# Fitting a nanobody to a mixed surface on Cas1

A binder at this site has to cover greasy side chains without stranding the charged and backbone groups beside them, which need hydrogen-bond partners once water is displaced. The target was the CRISPR-associated endonuclease Cas1 from Primorskyibacter sedentarius. All structures and binding outcomes here were computed, not measured.

Target sequence: MVADLPNQALNHAASAVEAAAAIAVCARATIPQLGFIHEDPGQSFAHDVADLYRDSITIPCAFRAAKHVTERPADNVERMTRRLTGTALAKEKVIPEMIERIKAIIEGRD

Starting nanobody: QVQLVESGGGLVQAGGSLRLSCAASGSISSAILMGWYRQAPGKQRELVAAILSDGSINYADSVKGRFTLSRDNAKNTVYLQMNSLKPEDTAVYYCNVHYSRHYWGQGTQVTVSS

Numbering runs sequentially along each chain, without an antibody scheme. Initially, the nanobody's CDR1 and CDR2 loops covered target F45, D48 and I106, while CDR3 and the framework met the helix end around target I105.

## Mutant 1

For this binder, I32L, L33K and N58K together were predicted to hinder binding severely. In CDR1, I32 had rested against target F45, D48 and L52, and binder L33 against target I105 and I106. N58 in CDR2 had only grazed the target. No reliable complex emerged, leaving the cause unclear.

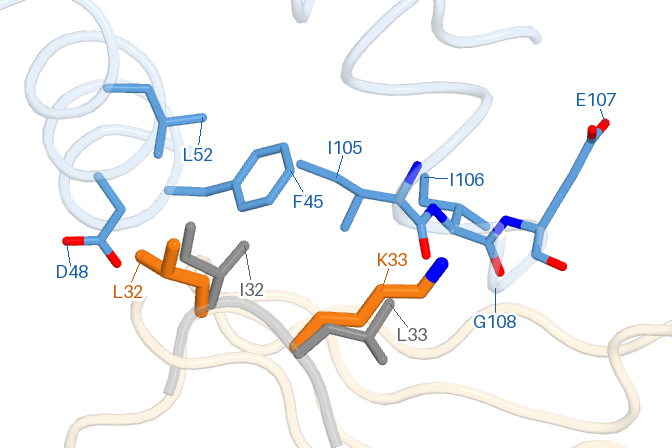
I32L and L33K overlaid on the earlier pose near target F45, L52 and I105, with old side chains gray, new ones orange and target residues blue. In every panel, a dashed line is a polar contact in that particular model; the description keeps to bonds found in a majority of the models.

## Mutant 2

I32K with L52W was evaluated for binding, and the prediction was strongly unfavorable. Both original residues had touched target F45, and the mutant could not be placed with confidence. Burying a charge or crowding in a tryptophan could each have spoiled that hydrophobic contact.

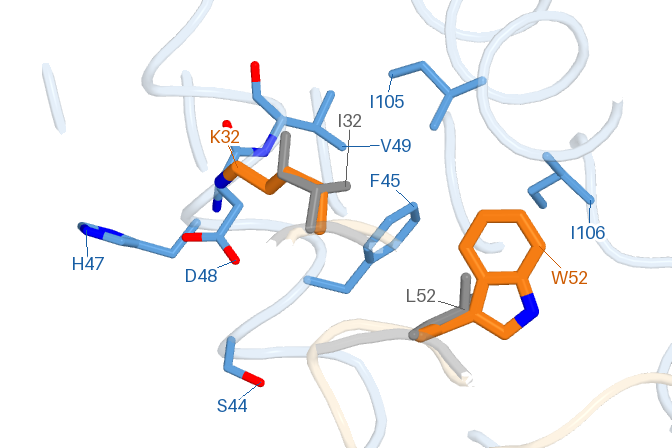
L52W and I32K overlaid on the earlier pose near target F45, D48 and I106.

## Mutant 3

Modelled with the target, the D54N, N58K and H98Y mutant was seemingly a stronger binder, and became the incumbent. As the pose shifted, N54 in CDR2 traded target F45 for a hydrogen bond to the target's D40 backbone. Binder K58 reached target F36 and the G35 backbone.

In CDR3, Y98 kept histidine's contact with target I105, added target L52 and hydrogen-bonded to target R101. A ring tipped with a hydroxyl plausibly suited this mixed patch, though no substitution was tested alone.

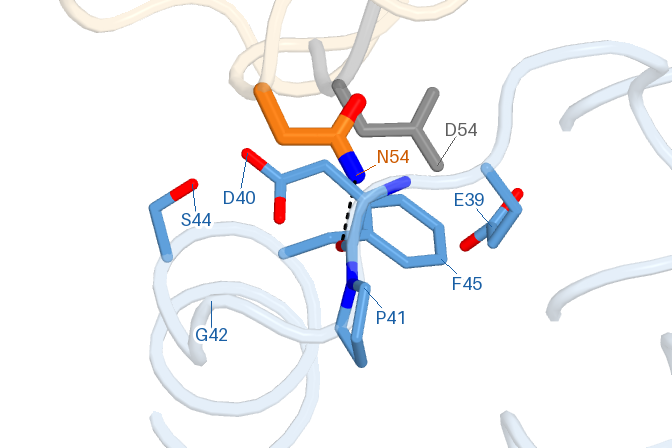
D54N beside target D40, P41 and F45.

## Mutant 4

M34A with S53T was predicted to make the binder more potent, and both were carried forward. Position 34 in CDR1 made no lasting target contact either way, and threonine preserved serine's hydrogen bond from CDR2 to target D48. Binder H102 gained contact with target D110, but the substituted residues' own contacts did not explain the improvement.

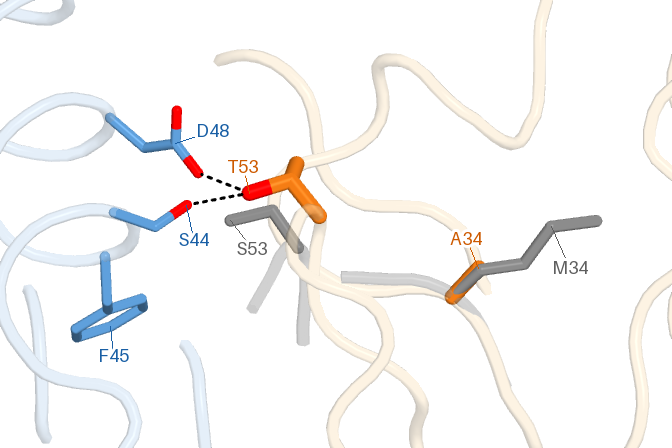
S53T and M34A, shown with target S44, F45 and D48.

## Mutant 5

Computationally, the binder carrying N54Q, S56I and H102W bound far less favorably than the incumbent. Binder N54 had bonded to the backbone of target P41, which binder S56 only brushed. H102 in CDR3 had hydrogen-bonded to the target backbone at A104, I105 and R109. Tryptophan may have been too bulky for that helix end, but there was no dependable pose to check.

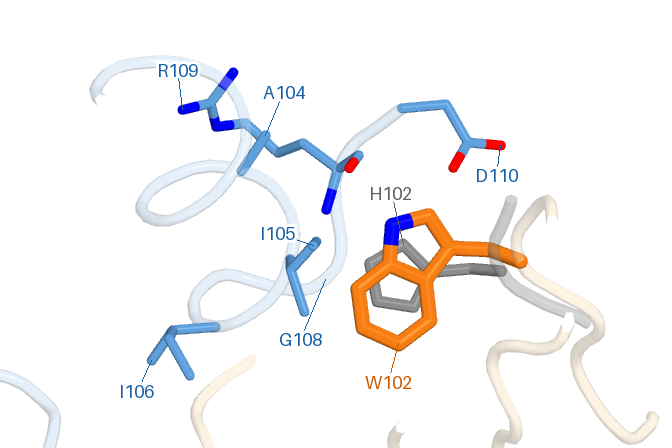
H102W overlaid on the earlier pose near target A104, I105 and R109.

## Mutant 6

L33H with H102L was predicted to hinder binding greatly. Binder L33 had lain against target I105, and a leucine side chain at binder position 102 could offer the target backbone no hydrogen bonds. Either change might explain why no convincing complex formed.

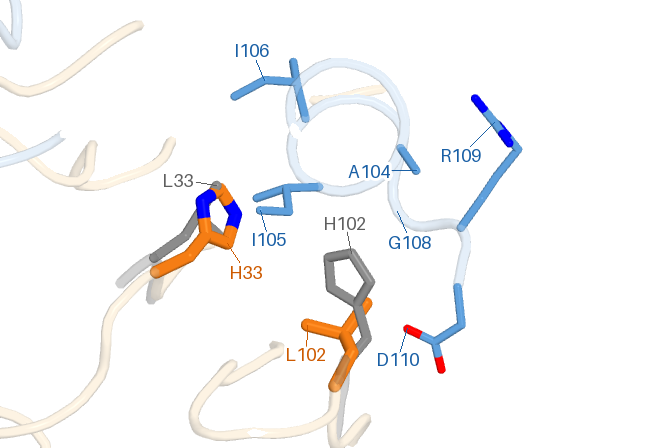
H102L and L33H overlaid on the earlier pose near target I105, G108 and R109.

## Mutant 7

For T53I, Y98H and Y99L, the computed call was strongly unfavorable. In a shifted pose, binder I53 touched target D48 without hydrogen-bonding, and binder H98 kept target I105 but lost target L52 and R101. Binder position 99 gave up only a glancing contact, so the other two losses looked more important.

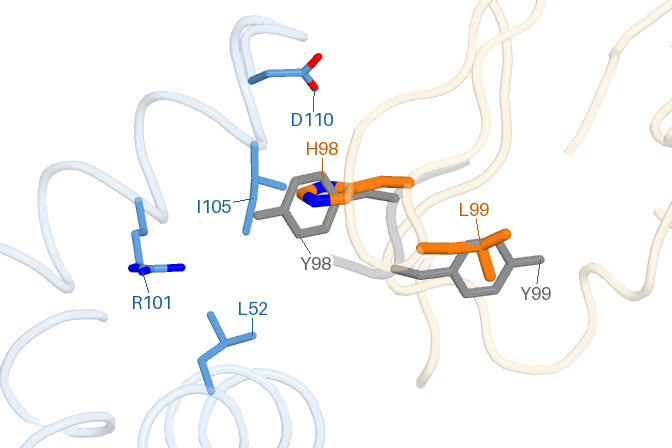
Y98H and Y99L with target L52, R101 and I105.

## Mutant 8

The L33K and T53S mutant appeared to be a stronger binder in the model, and became the incumbent. Binder K33 still lay against target I105 and now hydrogen-bonded to its backbone, a dual role suited to lysine's long carbon chain and terminal amine. Binder S53 kept the bond to target D48.

The pose shifted, with binder N54 gaining bonds to target H38 and E39 while binder H102 lost some of its own. L33K and N58K had both been in mutant 1, suggesting that I32L or the different sequence context caused that setback.

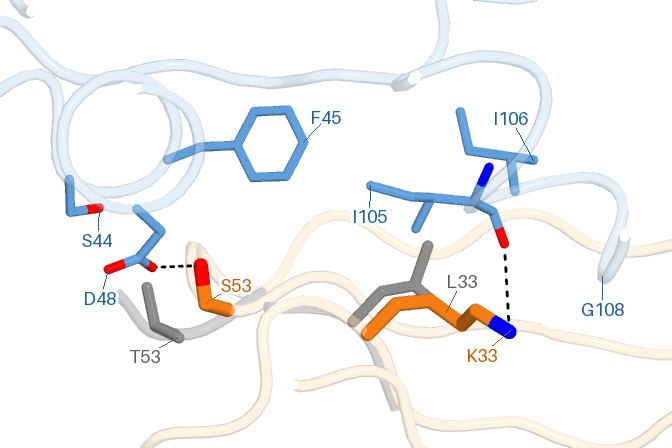
L33K and T53S with target D48, I105 and I106.

## Mutant 9

Y98S with Y99F was predicted to leave the binder far less potent. No trustworthy pose was found. Serine was probably too short to span target L52, I105 and R101 as binder Y98 had, whereas binder Y99 had hardly met the target.

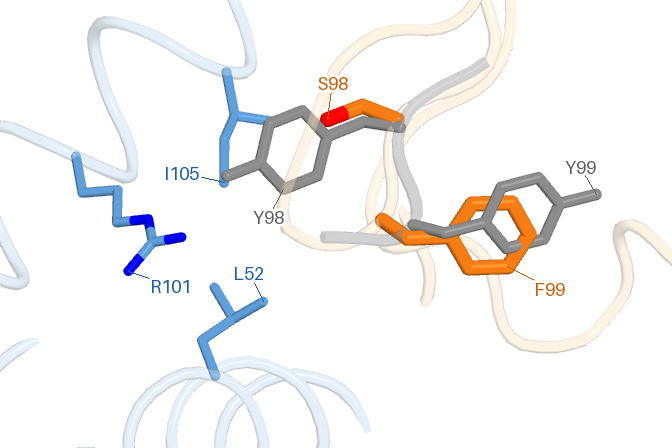
Y98S and Y99F overlaid on the earlier pose near target L52, R101 and I105.

## Mutant 10

Computationally, the binder carrying K58R and Y98R bound much more poorly than the incumbent. It adopted a different pose, with R58 exchanging target F36 and I106 for a salt bridge to target D51, close to the like charge of target R54. Binder R98 paired with target D40 and D48. The new salt bridges apparently could not repay the lost packing.

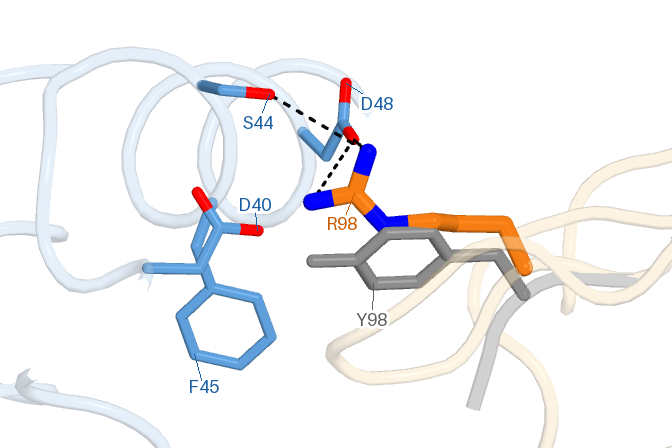
Y98R near target D40 and D48, with the old binder overlaid on the new pose.

## Mutant 11

Together, N54H, S56E and Y99H were predicted to hinder binding sharply. Binder H54 touched target D40 and F45 but lost asparagine's bonds to target H38 and E39. Binder E56 bonded to target H38 but left target F36, while binder position 99 stayed peripheral. The CDR2 losses seemed the likelier cause.

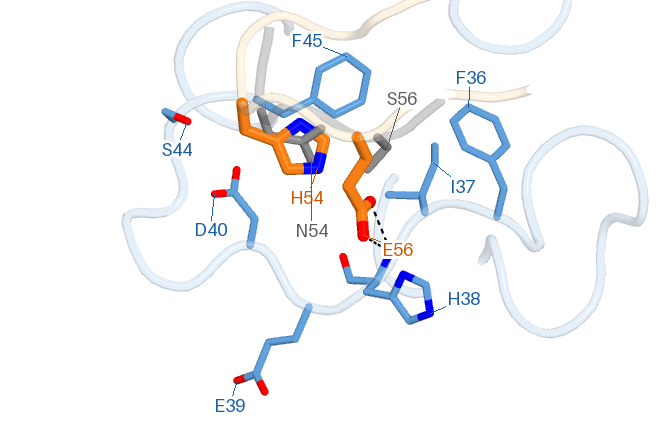
N54H and S56E with target F36, H38, E39 and F45.

## Mutant 12

S53I with Y98N drew a strongly unfavorable binding prediction. The complex could not be modelled reliably. Isoleucine lacked the hydroxyl that had engaged target D48, and asparagine probably could not replace tyrosine's ring against target L52 and I105.

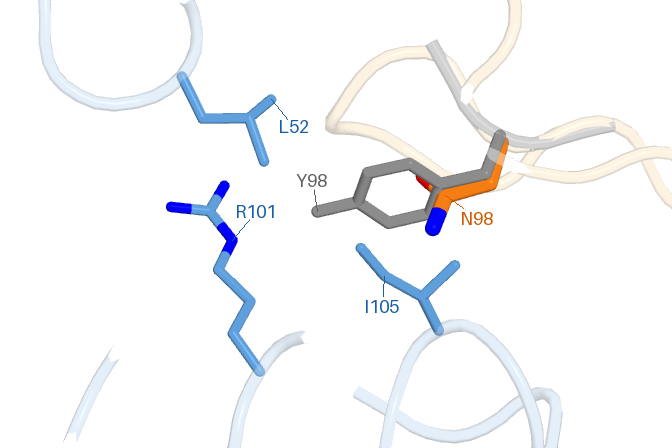
Y98N overlaid on the earlier pose near target L52, R101 and I105.

## Mutant 13

Modelled in complex, the I32Y, N54S and S56G mutant was seemingly a far weaker binder. Binder Y32 lost isoleucine's contacts with target F45 and I105, and the shortened CDR2 residues only skimmed the target loop around H38 and E39. Binder Y98 also lost target L52 and R101.

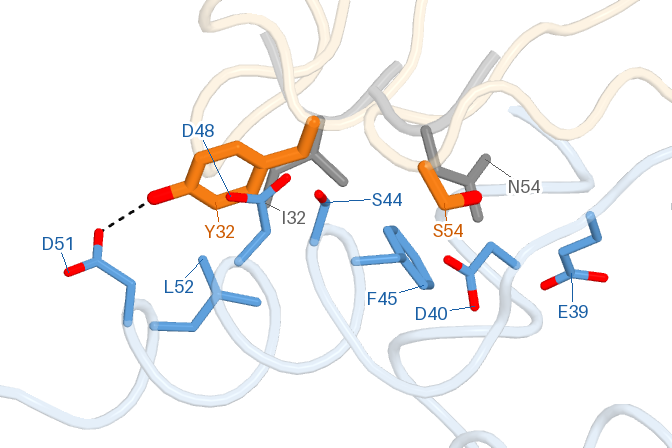
I32Y and N54S with target E39, F45, D48 and L52.

## Mutant 14

I32V with Y99S was predicted to render the binder much less potent. Valine, just one carbon smaller, kept target F45 but lost target D48, L52 and I105. Binder S99 made no stable contact, and neighboring Y98 slipped off target L52, so position 99 may have mattered indirectly.

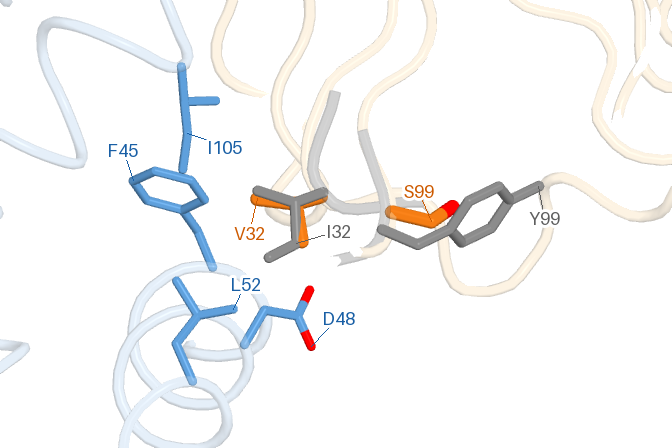
I32V and Y99S with target F45, D48, L52 and I105.

## Mutant 15

Computationally, the binder carrying K33F and Y98E bound far worse than the incumbent. Its placement was uncertain. Phenylalanine offered no amine for the backbone of target I105, and glutamate, despite the nearby target R101, was probably a poor cover for target L52 and I105.

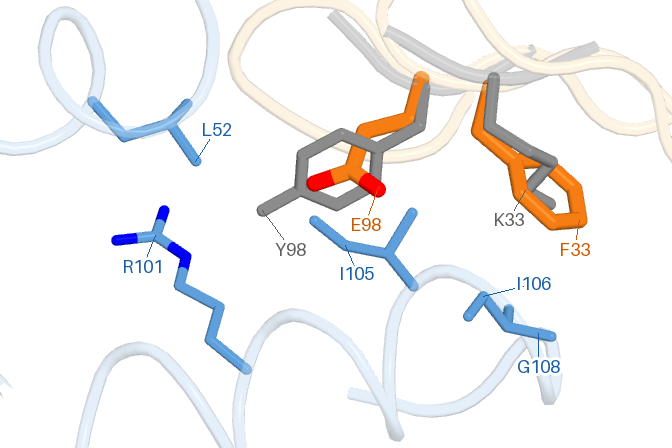
Y98E and K33F overlaid on the earlier pose near target L52, R101 and I105.

## Mutant 16

For this binder, S56N with K58L was predicted to hinder binding, plainly but not drastically. Binder N56 retained the bond to the target's H38 backbone, and binder L58 still touched target I106. Both lost target F36, as did binder L52, so uncovering that ring may have been the cost.

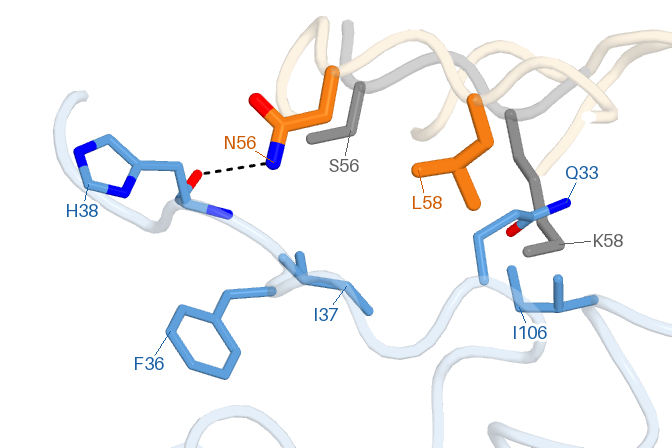
S56N and K58L with target F36, H38 and I106.

## Mutant 17

I32S, L52Y and S56M were evaluated together, and the predicted effect on binding was strongly unfavorable. No credible pose emerged. Serine may have left target F45 and L52 poorly covered, while the larger CDR2 residues may have crowded target F36 and I37, where their predecessors had fitted.

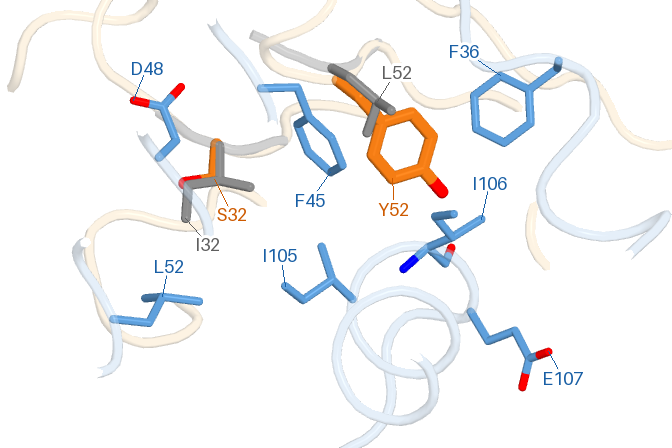
I32S and L52Y overlaid on the earlier pose near target F36, F45 and L52.

## What this target wants

The best design was mutant 8, predicted to bind far better than the start and with a confidently modelled interface. It carried L33K, M34A, D54N, N58K and H98Y, with position 53 back to serine.

Final nanobody: QVQLVESGGGLVQAGGSLRLSCAASGSISSAIKAGWYRQAPGKQRELVAAILSNGSIKYADSVKGRFTLSRDNAKNTVYLQMNSLKPEDTAVYYCNVYYSRHYWGQGTQVTVSS

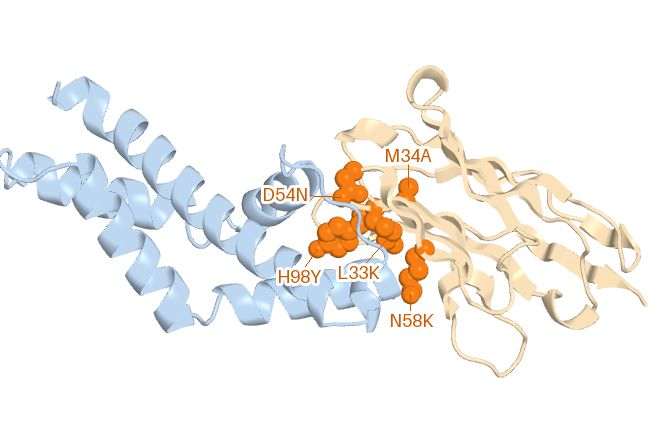
The final complex, with the target pale blue, the binder pale orange and side chains that differ from the start as orange spheres.

The predictions favored an aliphatic center, with binder I32 and L52 around target F45. Beside it, they favored side chains that both pack and hydrogen-bond: binder Y98 across target L52, I105 and R101, and binder K33 at target I105. In CDR2, they favored a small hydroxyl residue at 53 for target D48, compact polar N54 and S56 for the target's H38 loop, and K58 against target F36 and I106. Binder Y37 and H102 engaged the backbone at the target's helix end.

Because substitutions came in groups, these preferences remain inferences. They argued against resizing binder positions 32 and 52, replacing binder Y98 or H102, uncovering target F36, or giving up packing and hydrogen bonds for extra bulk or charge.